User: Here is the target, a bacterial C4-type zinc ribbon domain-containing protein: MKIIEQLLKLQELELGPAAKAPATRREITVLRADVPPQVLGHYDRLVARGKKAVALVRRSVCSGCQMQLPSGLYAKLLRDDDICLCENCARYLKVAPAETVVASLVSAETPKRATRRRRPAPVAEAVAA

And here is the starting minibinder: PSRRELYRMLRRFLYDLFYKYGFKRYEMSRRVAFEMFEAFLDQNGIEYSEDEIREVVDEVMSQ

Computed backbone of the complex, before any changes:
């Protein structure tokens, strides 16, 4: 398992609703043993400050601080070759799971007032529009 | 720990990041390196002066 995936899983467990459950705490202990101490310290410091330590990246934007990443860094994240940090907020970066071209294609529609009047409605009635 | 010990610890710390864990040297700013190292020292209960760590980071990363 890659370091970034270990950190994301650890974050989900430690910040999730079952964080204090004995089974969850045992899983946390196992995961923390596998994370390099040089990486884990910074993760813990971010979490201690009330921040998510892993930020998802969508369309080259860090979800932690909302800053656009340099295009070279984003390209490296897409190749999944290296572990990277945001230079603005210092969070660990992961491209959103299945960052879908579909979301991009939807946003490419350009009617200036397209949909908002009709789609603020709750998802419950998506079929009838 | 002495300044000399902190210098060696930081060099070892960065070596592990760059050669064992896949971080890229030119992508890591001095600020991020300082924050990661400071957090590592805190996690291990190692006392330090913030000014001294900043000086050590500046020295190592200027190379």
């Amino acid at each position: 398992m890659k370091i970034i995936e270990q950190l994301l899983k650890l974050q989900e467990l430690e910040l999730g609703p079952a964080a204090k459950a004995p089974a969850t705490r045992r899983e946390i202990t196992v995961l923390r043993a596998d994370v390099p101490p040089q990486v884990l310290g910074h993760y813990d410091r971010l979490v201690a400050r009330g921040k998510k330590a892993v930020a998802l990246v969508r369309r080259s934007v860090c979800s932690g601080c909302q800053m656009q990443l340099p295009s070279g860094l984003y390209a490296k994240l897409l190749r999944d070759d290296d572990i990277c940090l945001c230079e603005n907020c210092a969070r660990y970066l992961k491209v959103a799971p299945a960052e879908t071209v579909v979301a991009s294609l939807v946003s490419a529609e350009t009617p200036k007032r397209a949909t908002r009047r009709r789609r603020p409605a709750p998802v419950a009635e998506a079929v009838a529009a | 720990p002495s300044r000399r010990e902190l210098y060696r610890m930081l060099r070892r710390f960065l070596y592990d990041l760059f050669y064992k864990y896949g971080f890229k040297r030119y992508e890591m700013s001095r600020r991020v390196a300082f924050e990661m190292f400071e957090a590592f020292l805190d996690q291990n209960g190692i006392e330090y002066s913030e000014d001294e760590i900043r000086e050590v980071v500046d020295e190592v990363m200027s190379q």

How does it sit?

Model: The binder's first helix lies against target Pro36 and Gln38. The following loop reaches target Lys76 and Asp82 and sets Phe23 among the target's Val39, Ile83, Leu85 and Tyr92. The second helix runs past target Gly41, His42 and Arg45. All structures and binding changes here are computed predictions, not observations. Each design is built on the best so far, the incumbent, and compared with it.

User: How does changing binder Lys24 to Ser affect recognition of the target?

Model: Predicted recognition improves, making this the incumbent. The loop gives up salt bridges to target Asp82 and Lys76, but Ser24 and Gly22 now form backbone hydrogen bonds with target Ile83. The smaller side chain probably lets the loop settle against the target's backbone.

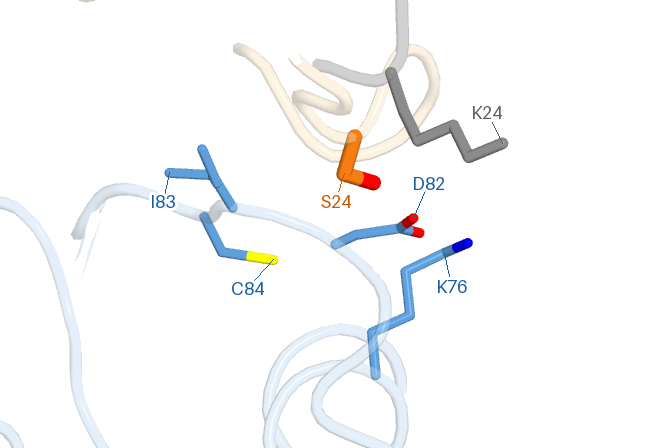
Lys24 to Ser near target Asp82 and Ile83, with the old side chain gray, the new one orange and target residues blue. Throughout, dashed lines are the polar contacts of just the one model drawn; some don't hold up in repeat predictions, and the text doesn't count them.

User: Which direction does binding move with Phe13 to Leu and Glu35 to Asp?

Model: Downward in the prediction, so the incumbent stays. Leu13 still meets target Gln38, though with a smaller side chain. Asp35 rests on target Ala90, while binder Arg31 loses its hydrogen bond to target Glu87. Either change could be responsible.

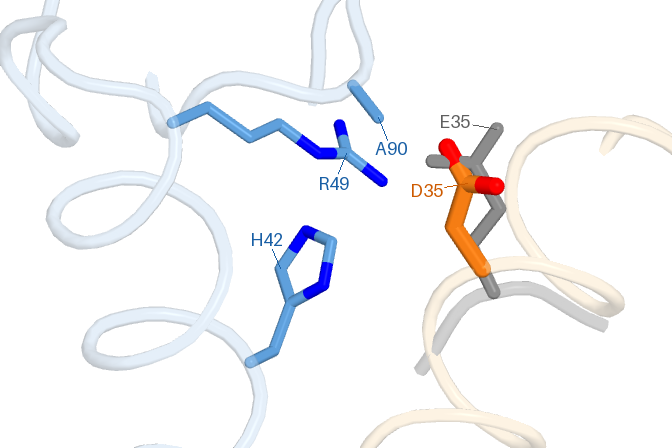
Glu35 to Asp near target His42, Arg49 and Ala90.

User: Estimate the effect of Tyr21 to Asn, Phe40 to Leu and Asp42 to Glu.

Model: They likely impair binding severely and are dropped. Asn21 keeps target Pro36 but loses Ile3, and Leu40 gives up the ring's packing against target Pro37 and Gln38. Glu42 preserves the salt bridge to target Arg45, so I suspect the missing aromatic rings.

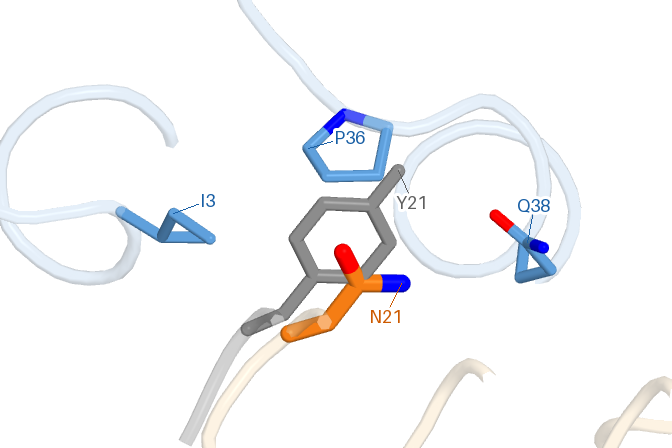
Tyr21 to Asn near target Ile3, Pro36 and Gln38.

User: Verdict on Phe23 to Ile with Ser24 to Tyr?

Model: Strongly detrimental, by prediction; the incumbent holds. Of the hydrophobic cluster around Phe23, Ile23 touches only target Ile83. Tyr24 lies against target Lys76, without the backbone bond to Ile83. The loop seems less well seated, though neither change can be blamed alone.

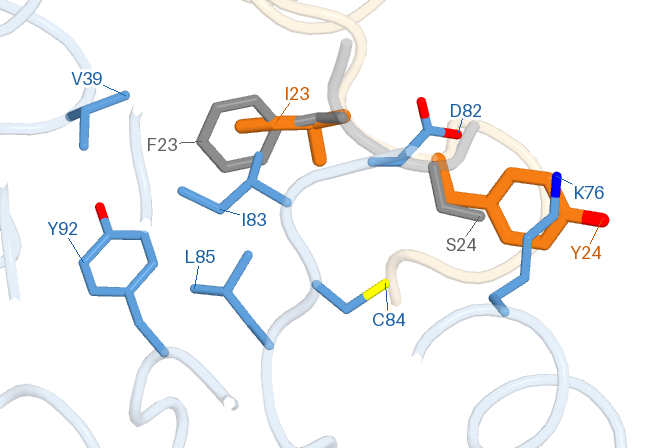
Phe23 to Ile and Ser24 to Tyr near target Lys76, Ile83 and Leu85.

User: Do Glu27 to Ser and Glu38 to Ser strengthen binding?

Model: Yes, predicted binding strengthens, and both carry forward. Ser27 leaves target Lys76, nestles against Cys84 and Leu85, and hydrogen-bonds to the Leu85 backbone. Ser38 replaces a salt bridge to target Arg45 with hydrogen bonds. Short polar side chains may permit a closer fit at either site.

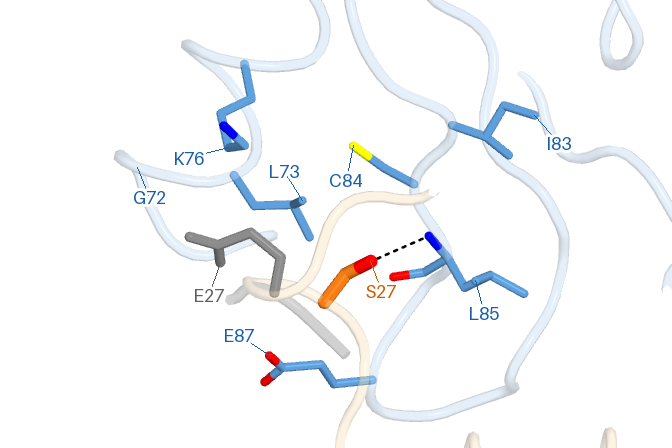
Glu27 to Ser near target Leu73, Cys84 and Leu85.

User: What does Phe13 to Asn do to recognition?

Model: Modelled recognition suffers badly, so Phe13 stays. Asn13 hydrogen-bonds to target Gln38 instead of packing against it, and binder Ser38 loses a hydrogen bond to target Arg45. A polar contact apparently cannot replace the ring's broad nonpolar face.

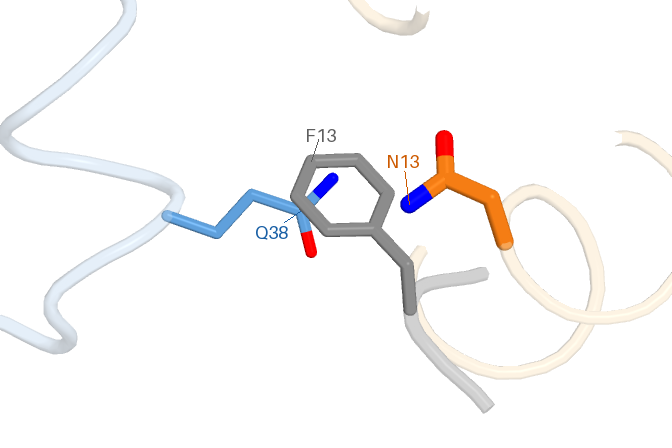
Phe13 to Asn beside target Gln38.

User: Which way does binding go with Tyr26 to Met, Val32 to Ile and Gln43 to Tyr?

Model: Upward, as computed, giving a new incumbent. Met26 keeps target Gly72, Leu73 and Lys76, and Ile32 keeps target Leu85 and Ala90. Tyr43 extends beyond target Gly41 to cover Pro37 and Leu40. That added coverage is a plausible cause, but the changes come together.

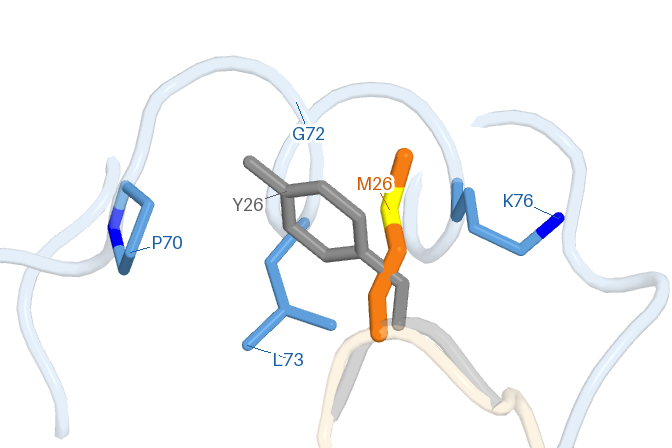
Tyr26 to Met near target Gly72, Leu73 and Lys76.

User: Your estimate for Leu17 to Phe, Met26 to Gln and Glu35 to Lys?

Model: They likely impair binding greatly, and none is kept. Phe17 gains packing on target Gln38 and Val39, but Gln26 retains only target Leu73. Lys35 forfeits the incumbent's salt bridges to target Arg45 and Arg49 and puts positive charge near them, which may be especially costly.

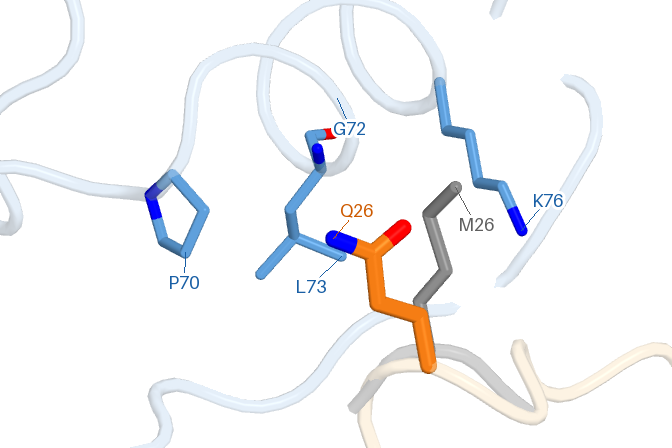
Met26 to Gln near target Gly72, Leu73 and Lys76.

User: And the verdict on Phe23 to Ser, Ala39 to Met and Phe40 to Leu?

Model: Highly detrimental in the prediction, leaving the incumbent in place. Ser23 has no lasting contact, and the binder shifts: Met39 moves to target Leu46 and Arg49, Leu40 to target Arg45, and binder Phe13 and Asp16 release target Gln38. Lost rings and added bulk at position 39 could each unseat it.

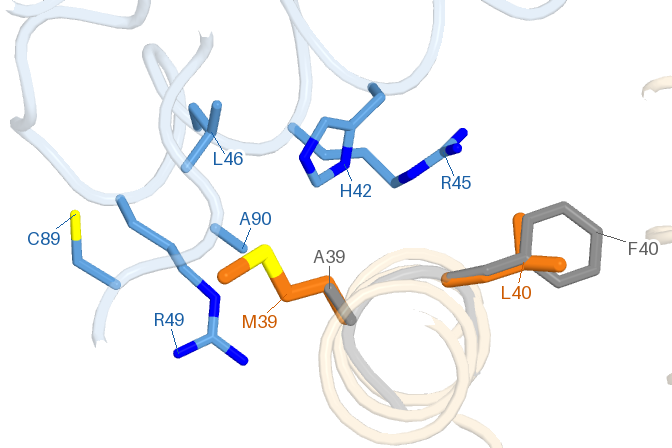
Ala39 to Met and Phe40 to Leu near target Arg45, Leu46 and Arg49, with the old binder laid onto the new pose.

User: Does Asp16 to Asn strengthen binding?

Model: No, predicted binding stays about the same, and Asp16 remains. Asn16 only grazes target Gln38, but binder Tyr21 picks up a hydrogen bond to that residue, perhaps compensating for the one lost.

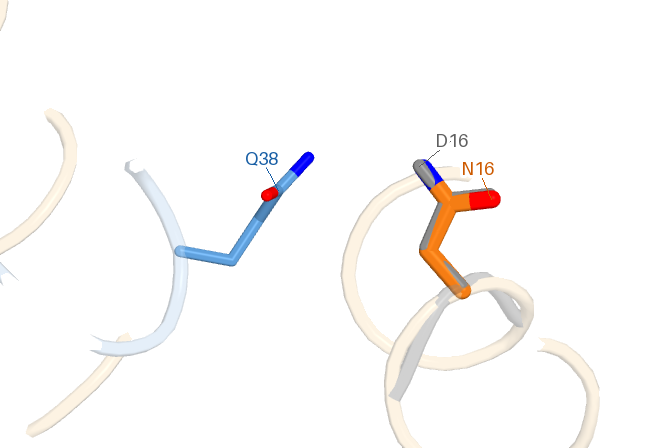
Asp16 to Asn beside target Gln38.

User: How is recognition affected by Ser24 to Tyr, Ile32 to Leu and Asp42 to Gln?

Model: Predicted recognition looks essentially the same, so the incumbent stands. This time Tyr24 keeps the backbone bond to target Ile83 and adds target Leu73 and Cys84, while binder Met26 loses its packing, possibly an even trade. Leu32 keeps the same partners, and Gln42 hydrogen-bonds to target Arg45 in place of a salt bridge.

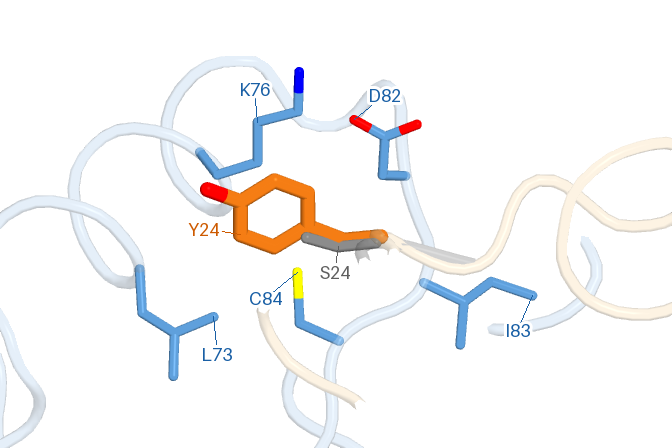
Ser24 to Tyr near target Leu73, Lys76 and Ile83.

User: Where does binding move with Arg31 to Tyr?

Model: Nowhere; the prediction stays flat, and Arg31 is retained. Hydrogen bonds to the backbone of target Glu87 and Asn88 give way to packing on target Ala90. Those bonds may contribute little.

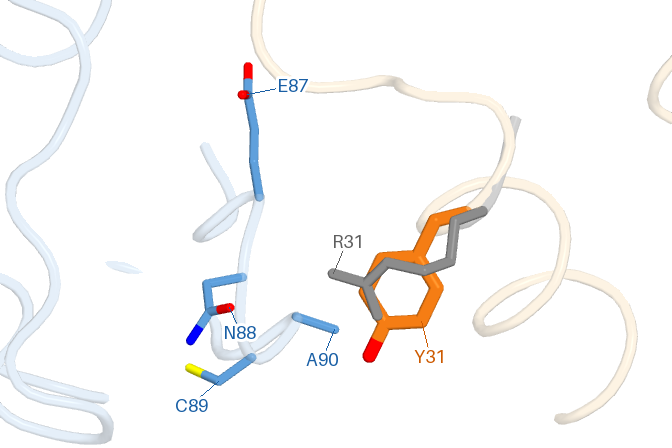
Arg31 to Tyr near target Glu87, Asn88 and Ala90.

User: Would you expect Tyr21 to Phe with Ala39 to Val to improve, impair or maintain binding?

Model: They likely impair it and are set aside. Phe21 keeps target Ile3 and Pro36. Binder Val39 loses the alanine's contact with target His42, and binder Glu35 and Ser38 lose hydrogen bonds to target Arg45. Branching may crowd the helix, though the missing tyrosine hydroxyl could also matter.

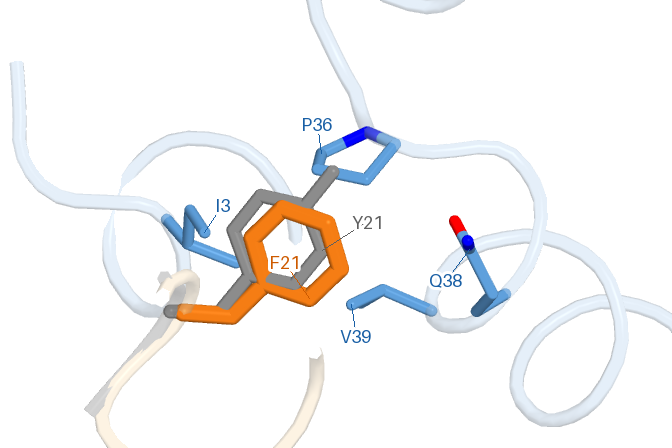
Tyr21 to Phe near target Ile3, Pro36 and Gln38.

User: Verdict on Arg31 to Leu?

Model: Neutral, as modelled; the incumbent is unchanged. Leu31 merely brushes target Glu87, with nothing replacing the arginine's hydrogen bonds, which again suggests they are dispensable.

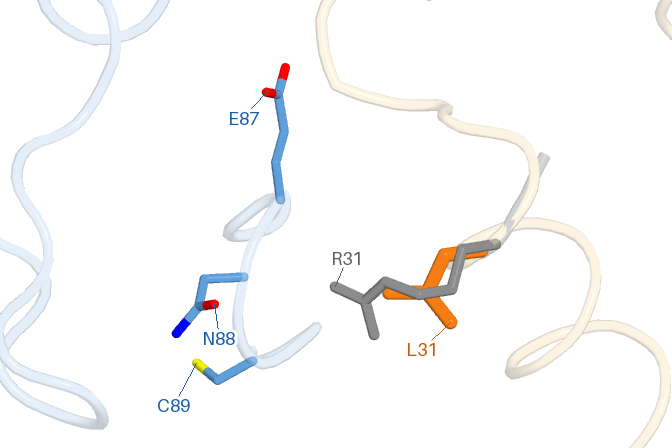
Arg31 to Leu near target Glu87 and Asn88.

User: Do Met28 to Phe and Tyr43 to His strengthen binding?

Model: No, computed binding is about the same, and neither is adopted. Position 28 hardly engages the target either way. His43 covers target Pro37, Leu40 and Gly41 as tyrosine does, so either ring seems to serve. Binder Ser27 loses its hold on target Leu85, at no evident cost.

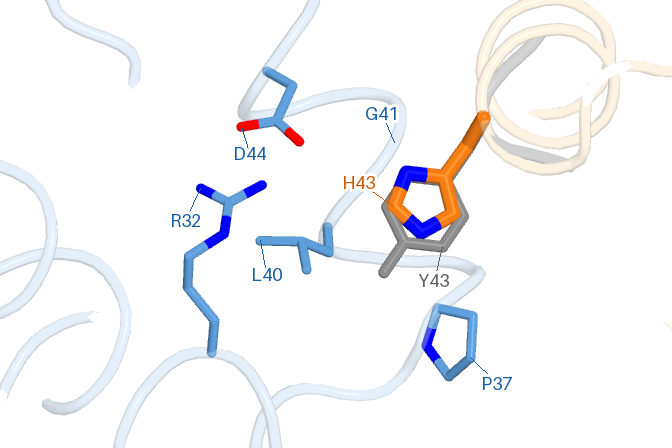
Tyr43 to His near target Pro37, Leu40 and Gly41.

User: What happens to recognition with Phe23 to Ile alone?

Model: It is predicted to be essentially the same, so Phe23 stays. Ile23 keeps target Ile83 and Leu85 but loses Val39 and Tyr92, while binder Met36 takes up target Tyr92. The earlier steep drop with Ile23 may therefore reflect its pairing with Tyr24, or that different incumbent.

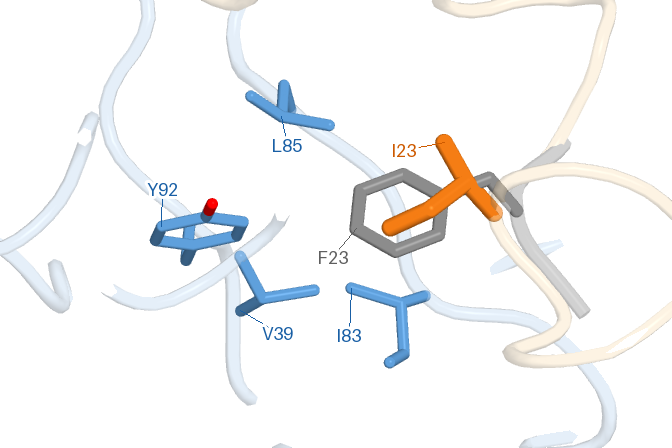
Phe23 to Ile near target Val39, Ile83, Leu85 and Tyr92.

User: Which design is best overall, and what does this target want?

Model: The best carries Ser24, Met26, Ser27, Ile32, Ser38 and Tyr43. It is predicted to bind far better than the start, with a confidently modelled interface: PSRRELYRMLRRFLYDLFYKYGFSRMSMSRRIAFEMFSAFLDYNGIEYSEDEIREVVDEVMSQ

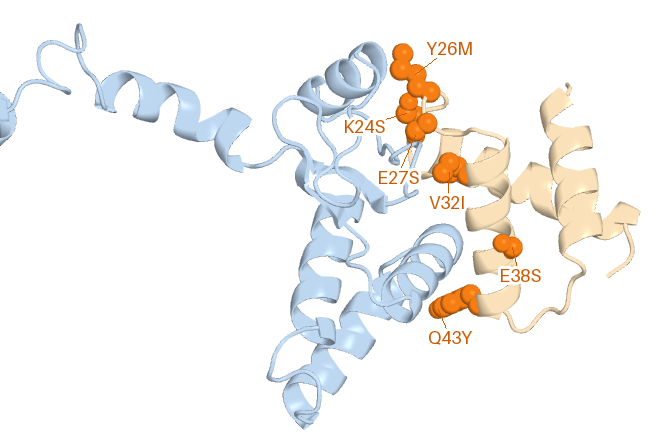
The final complex, with the target pale blue, the binder pale orange and side chains that differ from the start as orange spheres.

The predictions favor nonpolar coverage of the target's Pro36 to Gly41 stretch, supplied by rings at binder positions 13, 21, 40 and 43. They favor a large hydrophobic residue at binder position 23 against target Ile83 and Leu85, and a loop backbone that hydrogen-bonds to Ile83, apparently helped by Ser24. Binder Met26, Ser27 and Ile32 line the neighbouring surface.

Near target Arg45 and Arg49, they favor the binder's acidic Glu35, short polar Ser38 and small Ala39, though evidence here comes from combined changes. Binder positions 16 and 31 look tolerant.

Avoid Asn at binder position 13 and, less certainly, small polar residues at 21 or 23, Leu at 40, positive charge at 35 and extra bulk at 39.